# Designing a minibinder for PTS fructose transporter subunit IIA

The target is PTS fructose transporter subunit IIA from Eubacteriales, or possibly one domain of it.

Target sequence: MVGIIVSGHGNFASGLLSTLKLIAGEQENVIGIDFIDGQGSAELKNNIKETINNFGDDIFILTDLAGGSPFTNSVLLKEELINKNIEVISGTNIPMLLEVVLGRDNVELKDLIETAKEAGANGINIFKLKEKQLDDENLNDGI

Starting binder sequence: SSKDFTPGELAKKLKRVKYLLKKNKKQHGEIFARIAKNFKKDVKMVGGSKLGLRVVKQAYAELTEYFSKLFMKNTKDILRILQ

Computed backbone of the complex, before any changes:
Amino acid sequence: MVGIIVSGHGNFASGLLSTLKLIAGEQENVIGIDFIDGQGSAELKNNIKETINNFGDDIFILTDLAGGSPFTNSVLLKEELINKNIEVISGTNIPMLLEVVLGRDNVELKDLIETAKEAGANGINIFKLKEKQLDDENLNDGI
Amino acid sequence: SSKDFTPGELAKKLKRVKYLLKKNKKQHGEIFARIAKNFKKDVKMVGGSKLGLRVVKQAYAELTEYFSKLFMKNTKDILRILQ
Repeated sequence: MVGIIVSGHGNFASGLLSTLKLIAGEQENVIGIDFIDGQGSAELKNNIKETINNFGDDIFILTDLAGGSPFTNSVLLKEELINKNIEVISGTNIPMLLEVVLGRDNVELKDLIETAKEAGANGINIFKLKEKQLDDENLNDGI
Repeated sequence: SSKDFTPGELAKKLKRVKYLLKKNKKQHGEIFARIAKNFKKDVKMVGGSKLGLRVVKQAYAELTEYFSKLFMKNTKDILRILQ
């Protein structure tokens, strides 16, 4: 089972995981690591490293901003921990997290990256109310 | 093209596929139960508003379609284990 780490600034990780629990229930091997005010970048990196070491060999790290401390420290750990298969993505949203978590047992980690990228992009939608040919009489006909 | 599996390899793959399909169906059902509960609440909230009811019905149709596509993709990926 691919271990999932969510990490971002402020309550990014804890916020997204609270939403995941509300929508999909409890999920094993999914850990959030917030980067909060007053926390040093070295402490953040150590927290991510400890979490990676508590998982199996396959880890997918979902972060907020490319180039931010959660992202950069995750990339550094990918390069440093040669005994682990680590992948890092930025721009995490709820559709990305959902498809990764609910699909991770069905594909290899390299294919899960493609899933995440597509899910994140396709999850961005603008609501447009359909044409006014929908009325209550048609909806109440029961077919 | 299809792969040639030994009988033992095929039996292990079929067992894994059956497990993943059962898990996928259970997760799908739990999510739809929560959607249905929330739909009923939002229908009550909009009361007799025709515009409100149109918006809520369409929003929940789109939400159910989203998860249907998600779980259908998972089913396709699971079945691909046999290829």

All structures here are computed, and each mutation's effect is inferred from the modelled interface rather than measured.

## Helix 2 and its surroundings

With the starting binder as the reference, what does K50V/R54Y/K73Q do in helix 2?

Prediction: The mutant is expected to impair binding. Binder R54 rests against target L129 and hydrogen-bonds to the target K130 backbone, whereas tyrosine touches target L134 instead. K73Q loses a hydrogen bond to target T115, and position 50 has no steady contact either way. The lost bonds may outweigh a new one from binder Y66 to the target P95 backbone.

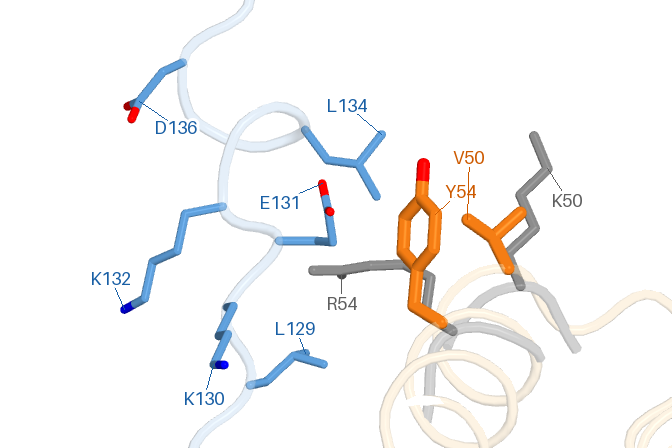
R54Y and K50V are shown with target L129, K130 and L134, with old side chains in gray, new ones in orange and target residues in blue. Only one of the repeated predictions is pictured each time, with dashes for its possible hydrogen bonds; the text goes by what most predictions agree on, which may be fewer bonds.

How does R54M/L70F/N74S, also in helix 2, compare?

Prediction: Binding is predicted to suffer. Methionine lies along target L129, E131 and D135 but gives up the K130 backbone bond. Serine, shorter than asparagine, loses a bond to the target L102 backbone, while phenylalanine keeps leucine's contacts with target E99 and L102. Again, missing hydrogen bonds are a plausible cause.

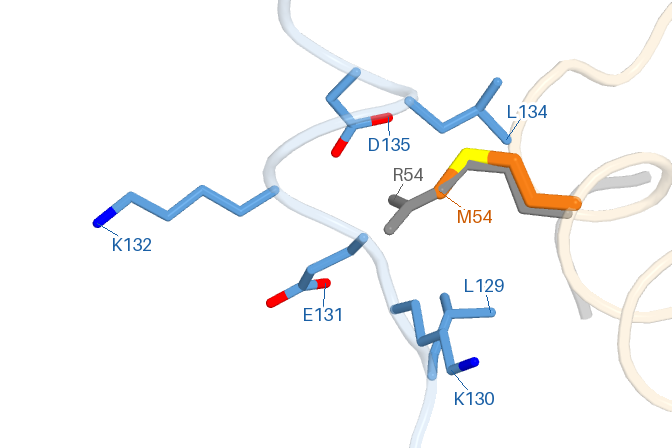
R54M is shown beside target L129, K130, E131 and D135.

What follows from L20Y/K57L/F71Y, spread over both helices?

Prediction: These mutations are predicted to impair binding severely. The original residues only graze the target: L20 at its D105 and N106, K57 at its L139, and F71 at its L102. The mutant cannot be placed reliably on the target, so contacts cannot explain the loss.

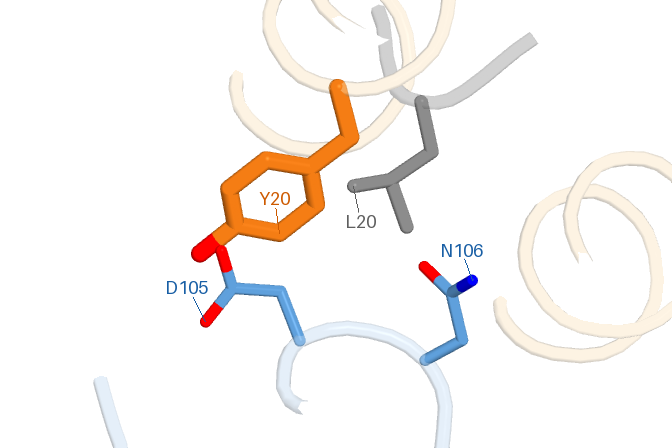
L20Y is shown near target D105 and N106.

What is the effect of Q58E/Y66H/L70I in helix 2?

Prediction: The model predicts impaired binding. Binder Q58 sits against target F127, L129 and K130 and hydrogen-bonds to the backbone of target K128 and K130. Glutamate lacks the amide's hydrogen donor, which may be why only the K130 bond survives. Position 66 touches little either way, and L70I loses contact with target L102, so the blame may be shared.

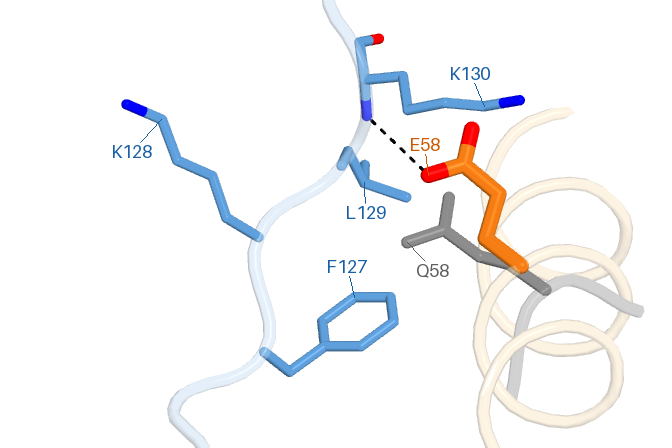
Q58E is shown with target F127, K128, L129 and K130.

What happens with the charge reversal K73E in helix 2?

Prediction: This mutation is predicted to impair binding. The lysine's hydrogen bond to target T115 disappears, and glutamate finds no steady partner. A negative charge probably also sits poorly near target E99.

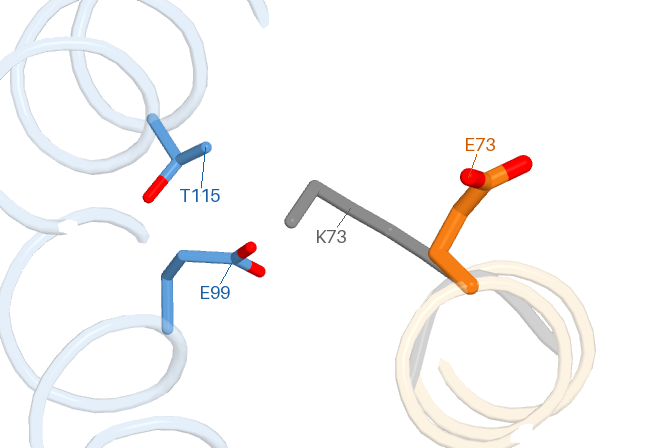
K73E is shown near target E99 and T115.

How does Q58R fare on its own?

Prediction: A large loss of binding is expected. Arginine still touches target F127 and L129 but makes neither of glutamine's backbone bonds. Binder R54 and V55 also lose contact with target L129, and R54 loses its bond to target K130. The longer side chain seems to unsettle the whole patch.

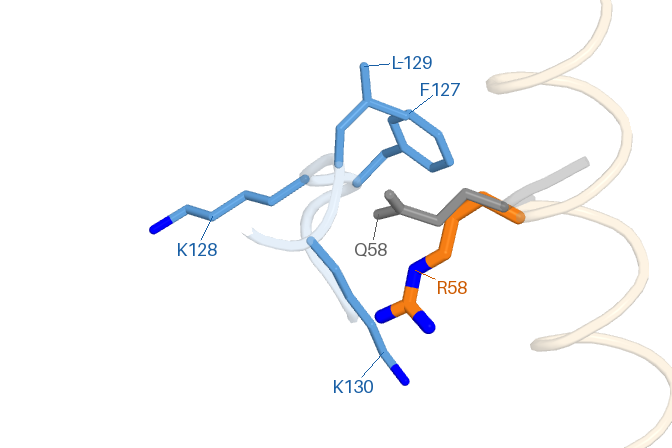
Q58R is shown against target F127, K128, L129 and K130.

## Around target I23 and L102

What does R34I/L51V/D77V do across the two helices?

Prediction: Predicted binding falls sharply. In the reference, R34 brushes target L22, I23 and G25, L51 brushes target L129, and D77 rests on target V107. No dependable complex emerges for the mutant. All three replacements are β-branched, which helices tend to disfavor, but the cause is unresolved.

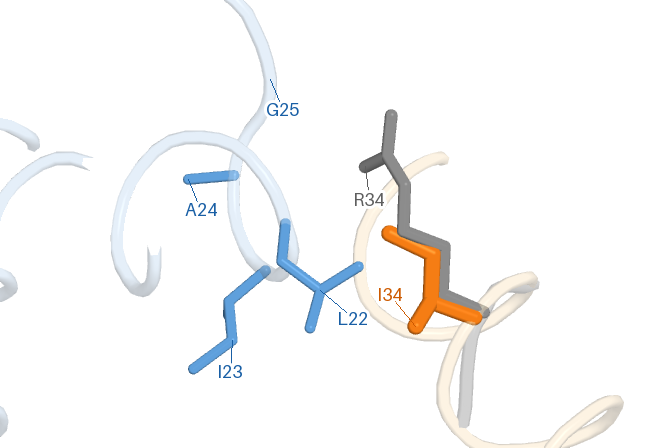
R34I is shown near target L22, I23, A24 and G25.

What is the effect of H28F in helix 1?

Prediction: H28F is predicted to improve binding and becomes the reference. Histidine makes no steady contact, whereas phenylalanine settles against target L102, probably a better match for that nonpolar side chain. Binder Y66 also gains contact and a hydrogen bond with target E99. The gain comes even though binder L70 leaves target L102 and binder K73 loses its bond to target T115.

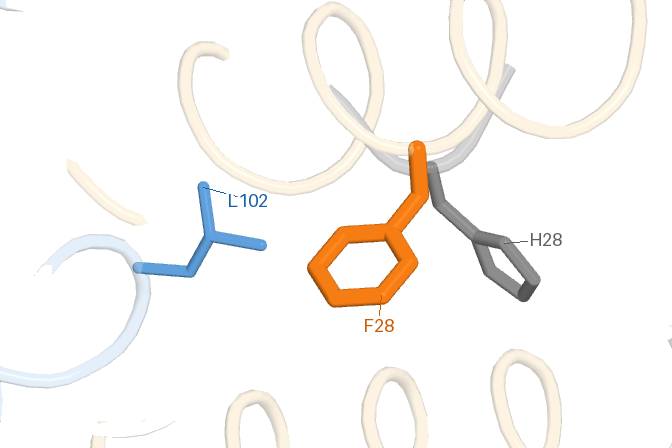
H28F is shown beside target L102.

How does the binder respond to three smaller side chains in helix 2, Q58A/L70V/D77A?

Prediction: The combination is expected to impair binding. Alanine at 58 keeps only the contact with target F127 and cannot make the backbone bonds. Alanine at 77 scarcely reaches target V107, while valine at 70 still meets target E99. The losses at 58 and 77 are the likelier causes.

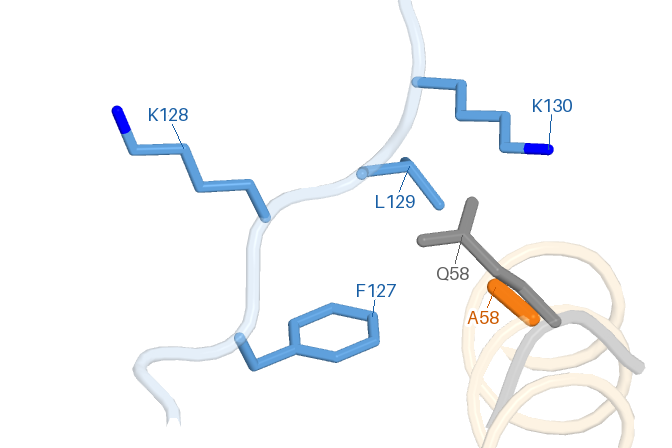
Q58A is shown with target F127, K128, L129 and K130.

What does A36G do in helix 1?

Prediction: Predicted binding is essentially unchanged, and the reference stays as it is. Neither residue has a steady contact with the target, which probably explains the indifference.

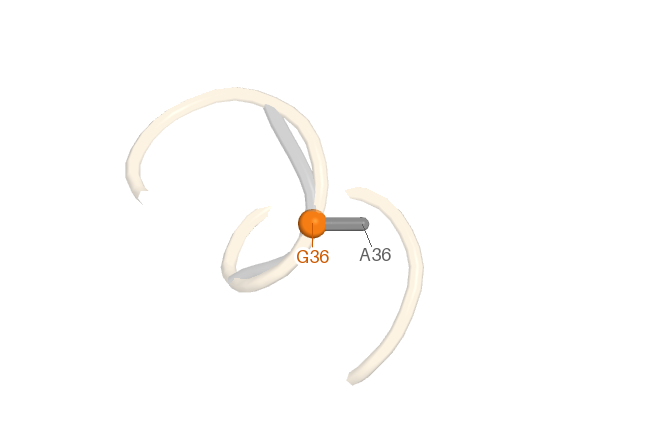
A36G is shown with no target residue close enough to draw.

What about L70V alone?

Prediction: The model predicts improved binding, and this mutant becomes the reference. Valine keeps the contact with target E99. Binder K73 regains its bond to target T115, though binder I31 loses touch with target A24. With F28 now on target L102, a smaller residue may fit better here. The result also points to Q58A or D77A as the trouble in the earlier triple mutant.

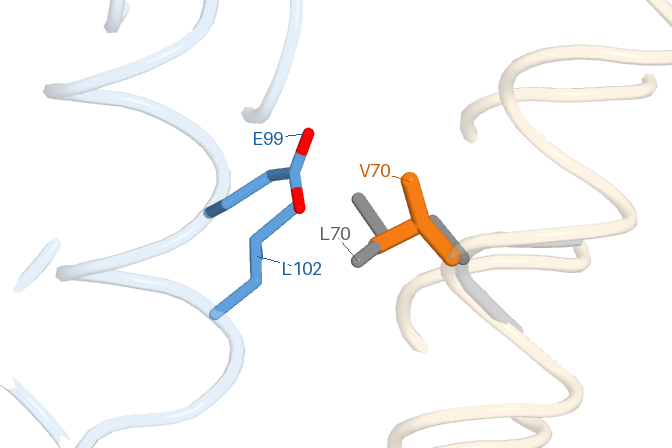
L70V is shown near target E99 and L102.

How does I78L, late in helix 2, compare?

Prediction: Binding is predicted to weaken. Both isomers lie against target N106, so the contacts do not account for the difference.

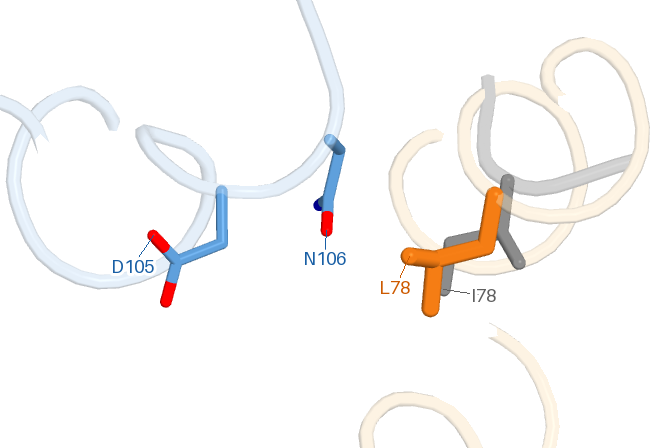
I78L is shown beside target D105 and N106.

What follows from K12A/L14K/R34W in helix 1?

Prediction: Together they are predicted to improve binding, and all three enter the reference. Positions 12 and 14 have no steady target contact before or after. R34, which in the preceding reference hydrogen-bonds to the target I23 backbone, gives way to a broad ring that rests on I23. Binder Q27 also gains hydrogen bonds to target Q27 and the target A24 backbone, plus contact with target L102. Tryptophan may help seat this helix, but no mutant isolates its effect.

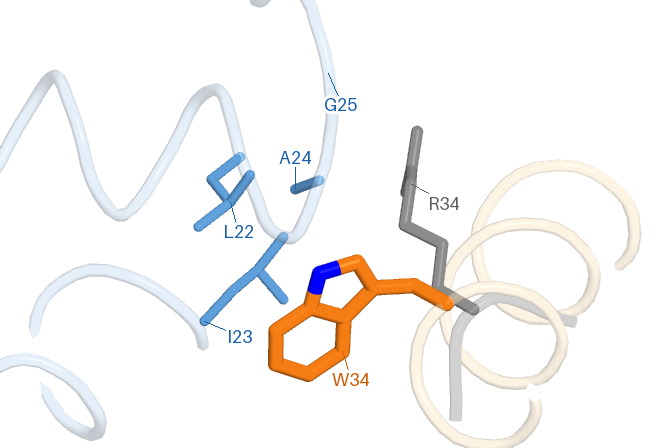
R34W is shown with target L22, I23, A24 and G25.

## The target's loops

What does Q58M/E62Q/N74G do in helix 2?

Prediction: The mutant is predicted to impair binding greatly. Methionine touches target F127, L129 and Q133, and glutamine at 62 moves closer to target F127. However, position 58 loses both backbone bonds, and glycine at 74 loses the bond to target L102. Added packing apparently cannot replace these polar links.

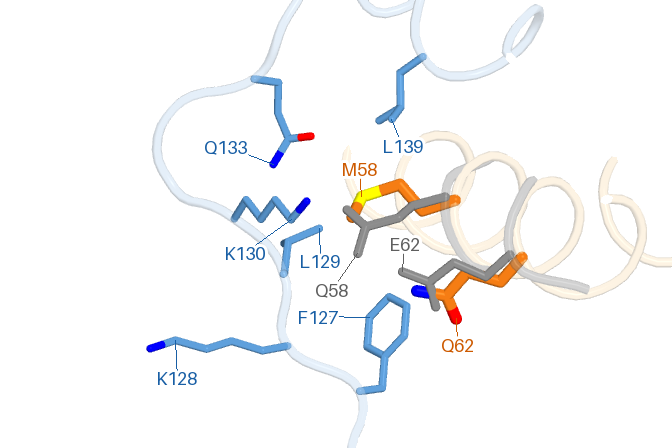
Q58M and E62Q are shown near target F127, L129, K130 and Q133.

What happens with Q58T alone?

Prediction: Expected binding drops steeply. Threonine keeps contact with target F127 and L129 but bonds to neither the K128 nor the K130 backbone. Every replacement tried here loses at least one of those bonds, suggesting that the site needs both glutamine's reach and its amide.

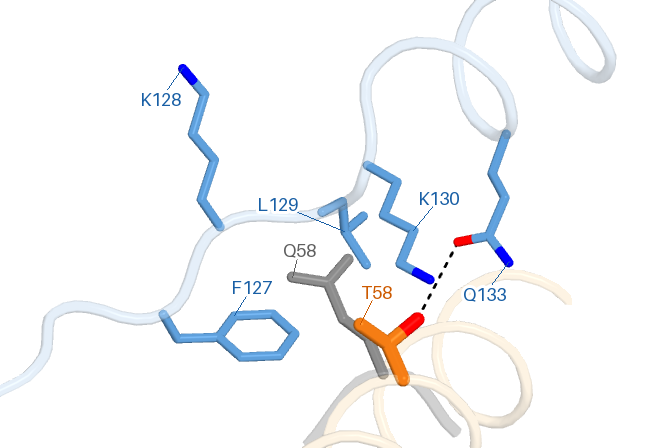
Q58T is shown against target F127, K128, L129 and K130.

How does K14R/N38D/V55I, spanning both helices, fare?

Prediction: A major impairment of binding is predicted. Positions 14 and 38 have no steady target contact in either form, and isoleucine at 55 meets target F127 and L129 just as valine does. The contacts leave this result unexplained.

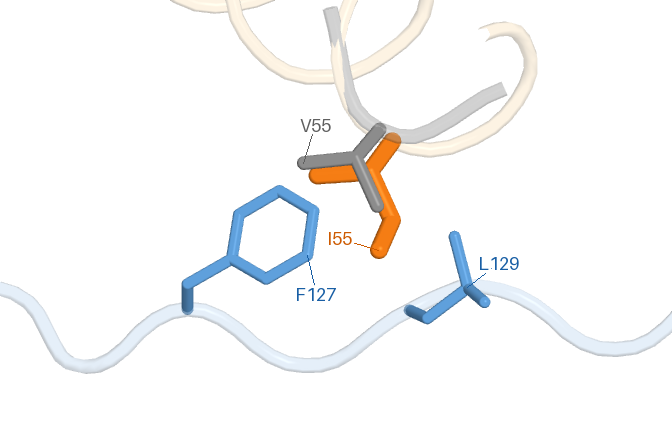
V55I is shown beside target F127 and L129.

What is the effect of N74D in helix 2?

Prediction: N74D is expected to impair binding. Aspartate loses the bond to the target L102 backbone and only skims target L102, G103 and N106. Binder F28 loses contact with target L102 as well. Serine and glycine lose the same bond, suggesting that asparagine's amide donates hydrogen at just the right distance.

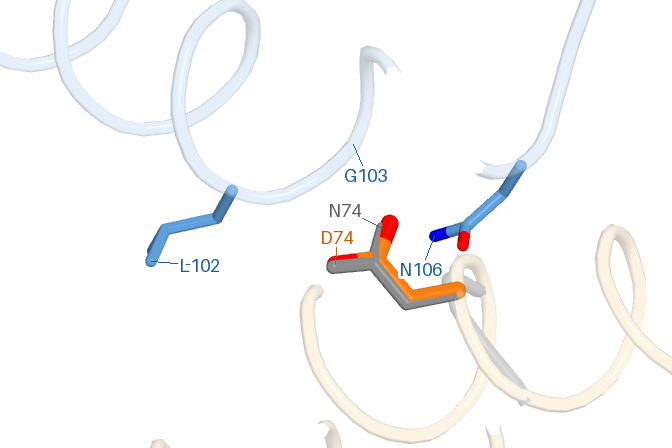
N74D is shown near target L102, G103 and N106.

## What the target wants from a binder

The best design is K12A/L14K/H28F/R34W/L70V. Its interface is modelled with confidence, and it is predicted to bind far better than the starting binder.

Final binder sequence: SSKDFTPGELAAKKKRVKYLLKKNKKQFGEIFAWIAKNFKKDVKMVGGSKLGLRVVKQAYAELTEYFSKVFMKNTKDILRILQ

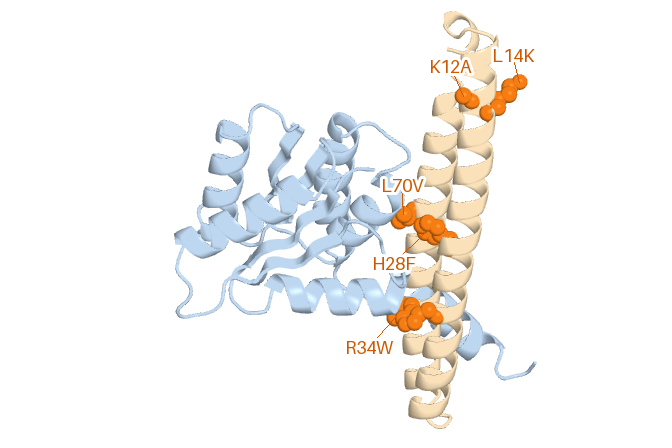
The final complex is shown with the target in pale blue, the binder in pale orange and the side chains that differ from the start as orange spheres.

The predictions favor amides that reach the target's backbone: binder Q58 for target K128 and K130, and binder N74 for target L102. They also favor a positive residue at binder 73, near target E99 and T115. Binder R54 and V55 flank Q58 on the target's F127–K130 loop and seem worth keeping, though they were changed only alongside other mutations.

Among nonpolar contacts, the predictions favor phenylalanine at binder 28 against target L102, valine at 70 once F28 is present, and isoleucine at 78 against target N106. Tryptophan at 34 on target I23 has support only as part of a triple mutant. Binder R16 and K23 engage target D105, and binder F67 rests on target L98, but none of them was varied.

The predictions argue against replacing Q58, putting an acid at binder 73 or 74, and trading the backbone hydrogen bonds of helix 2 for extra packing. Even a swap as conservative as I78L can carry a predicted cost.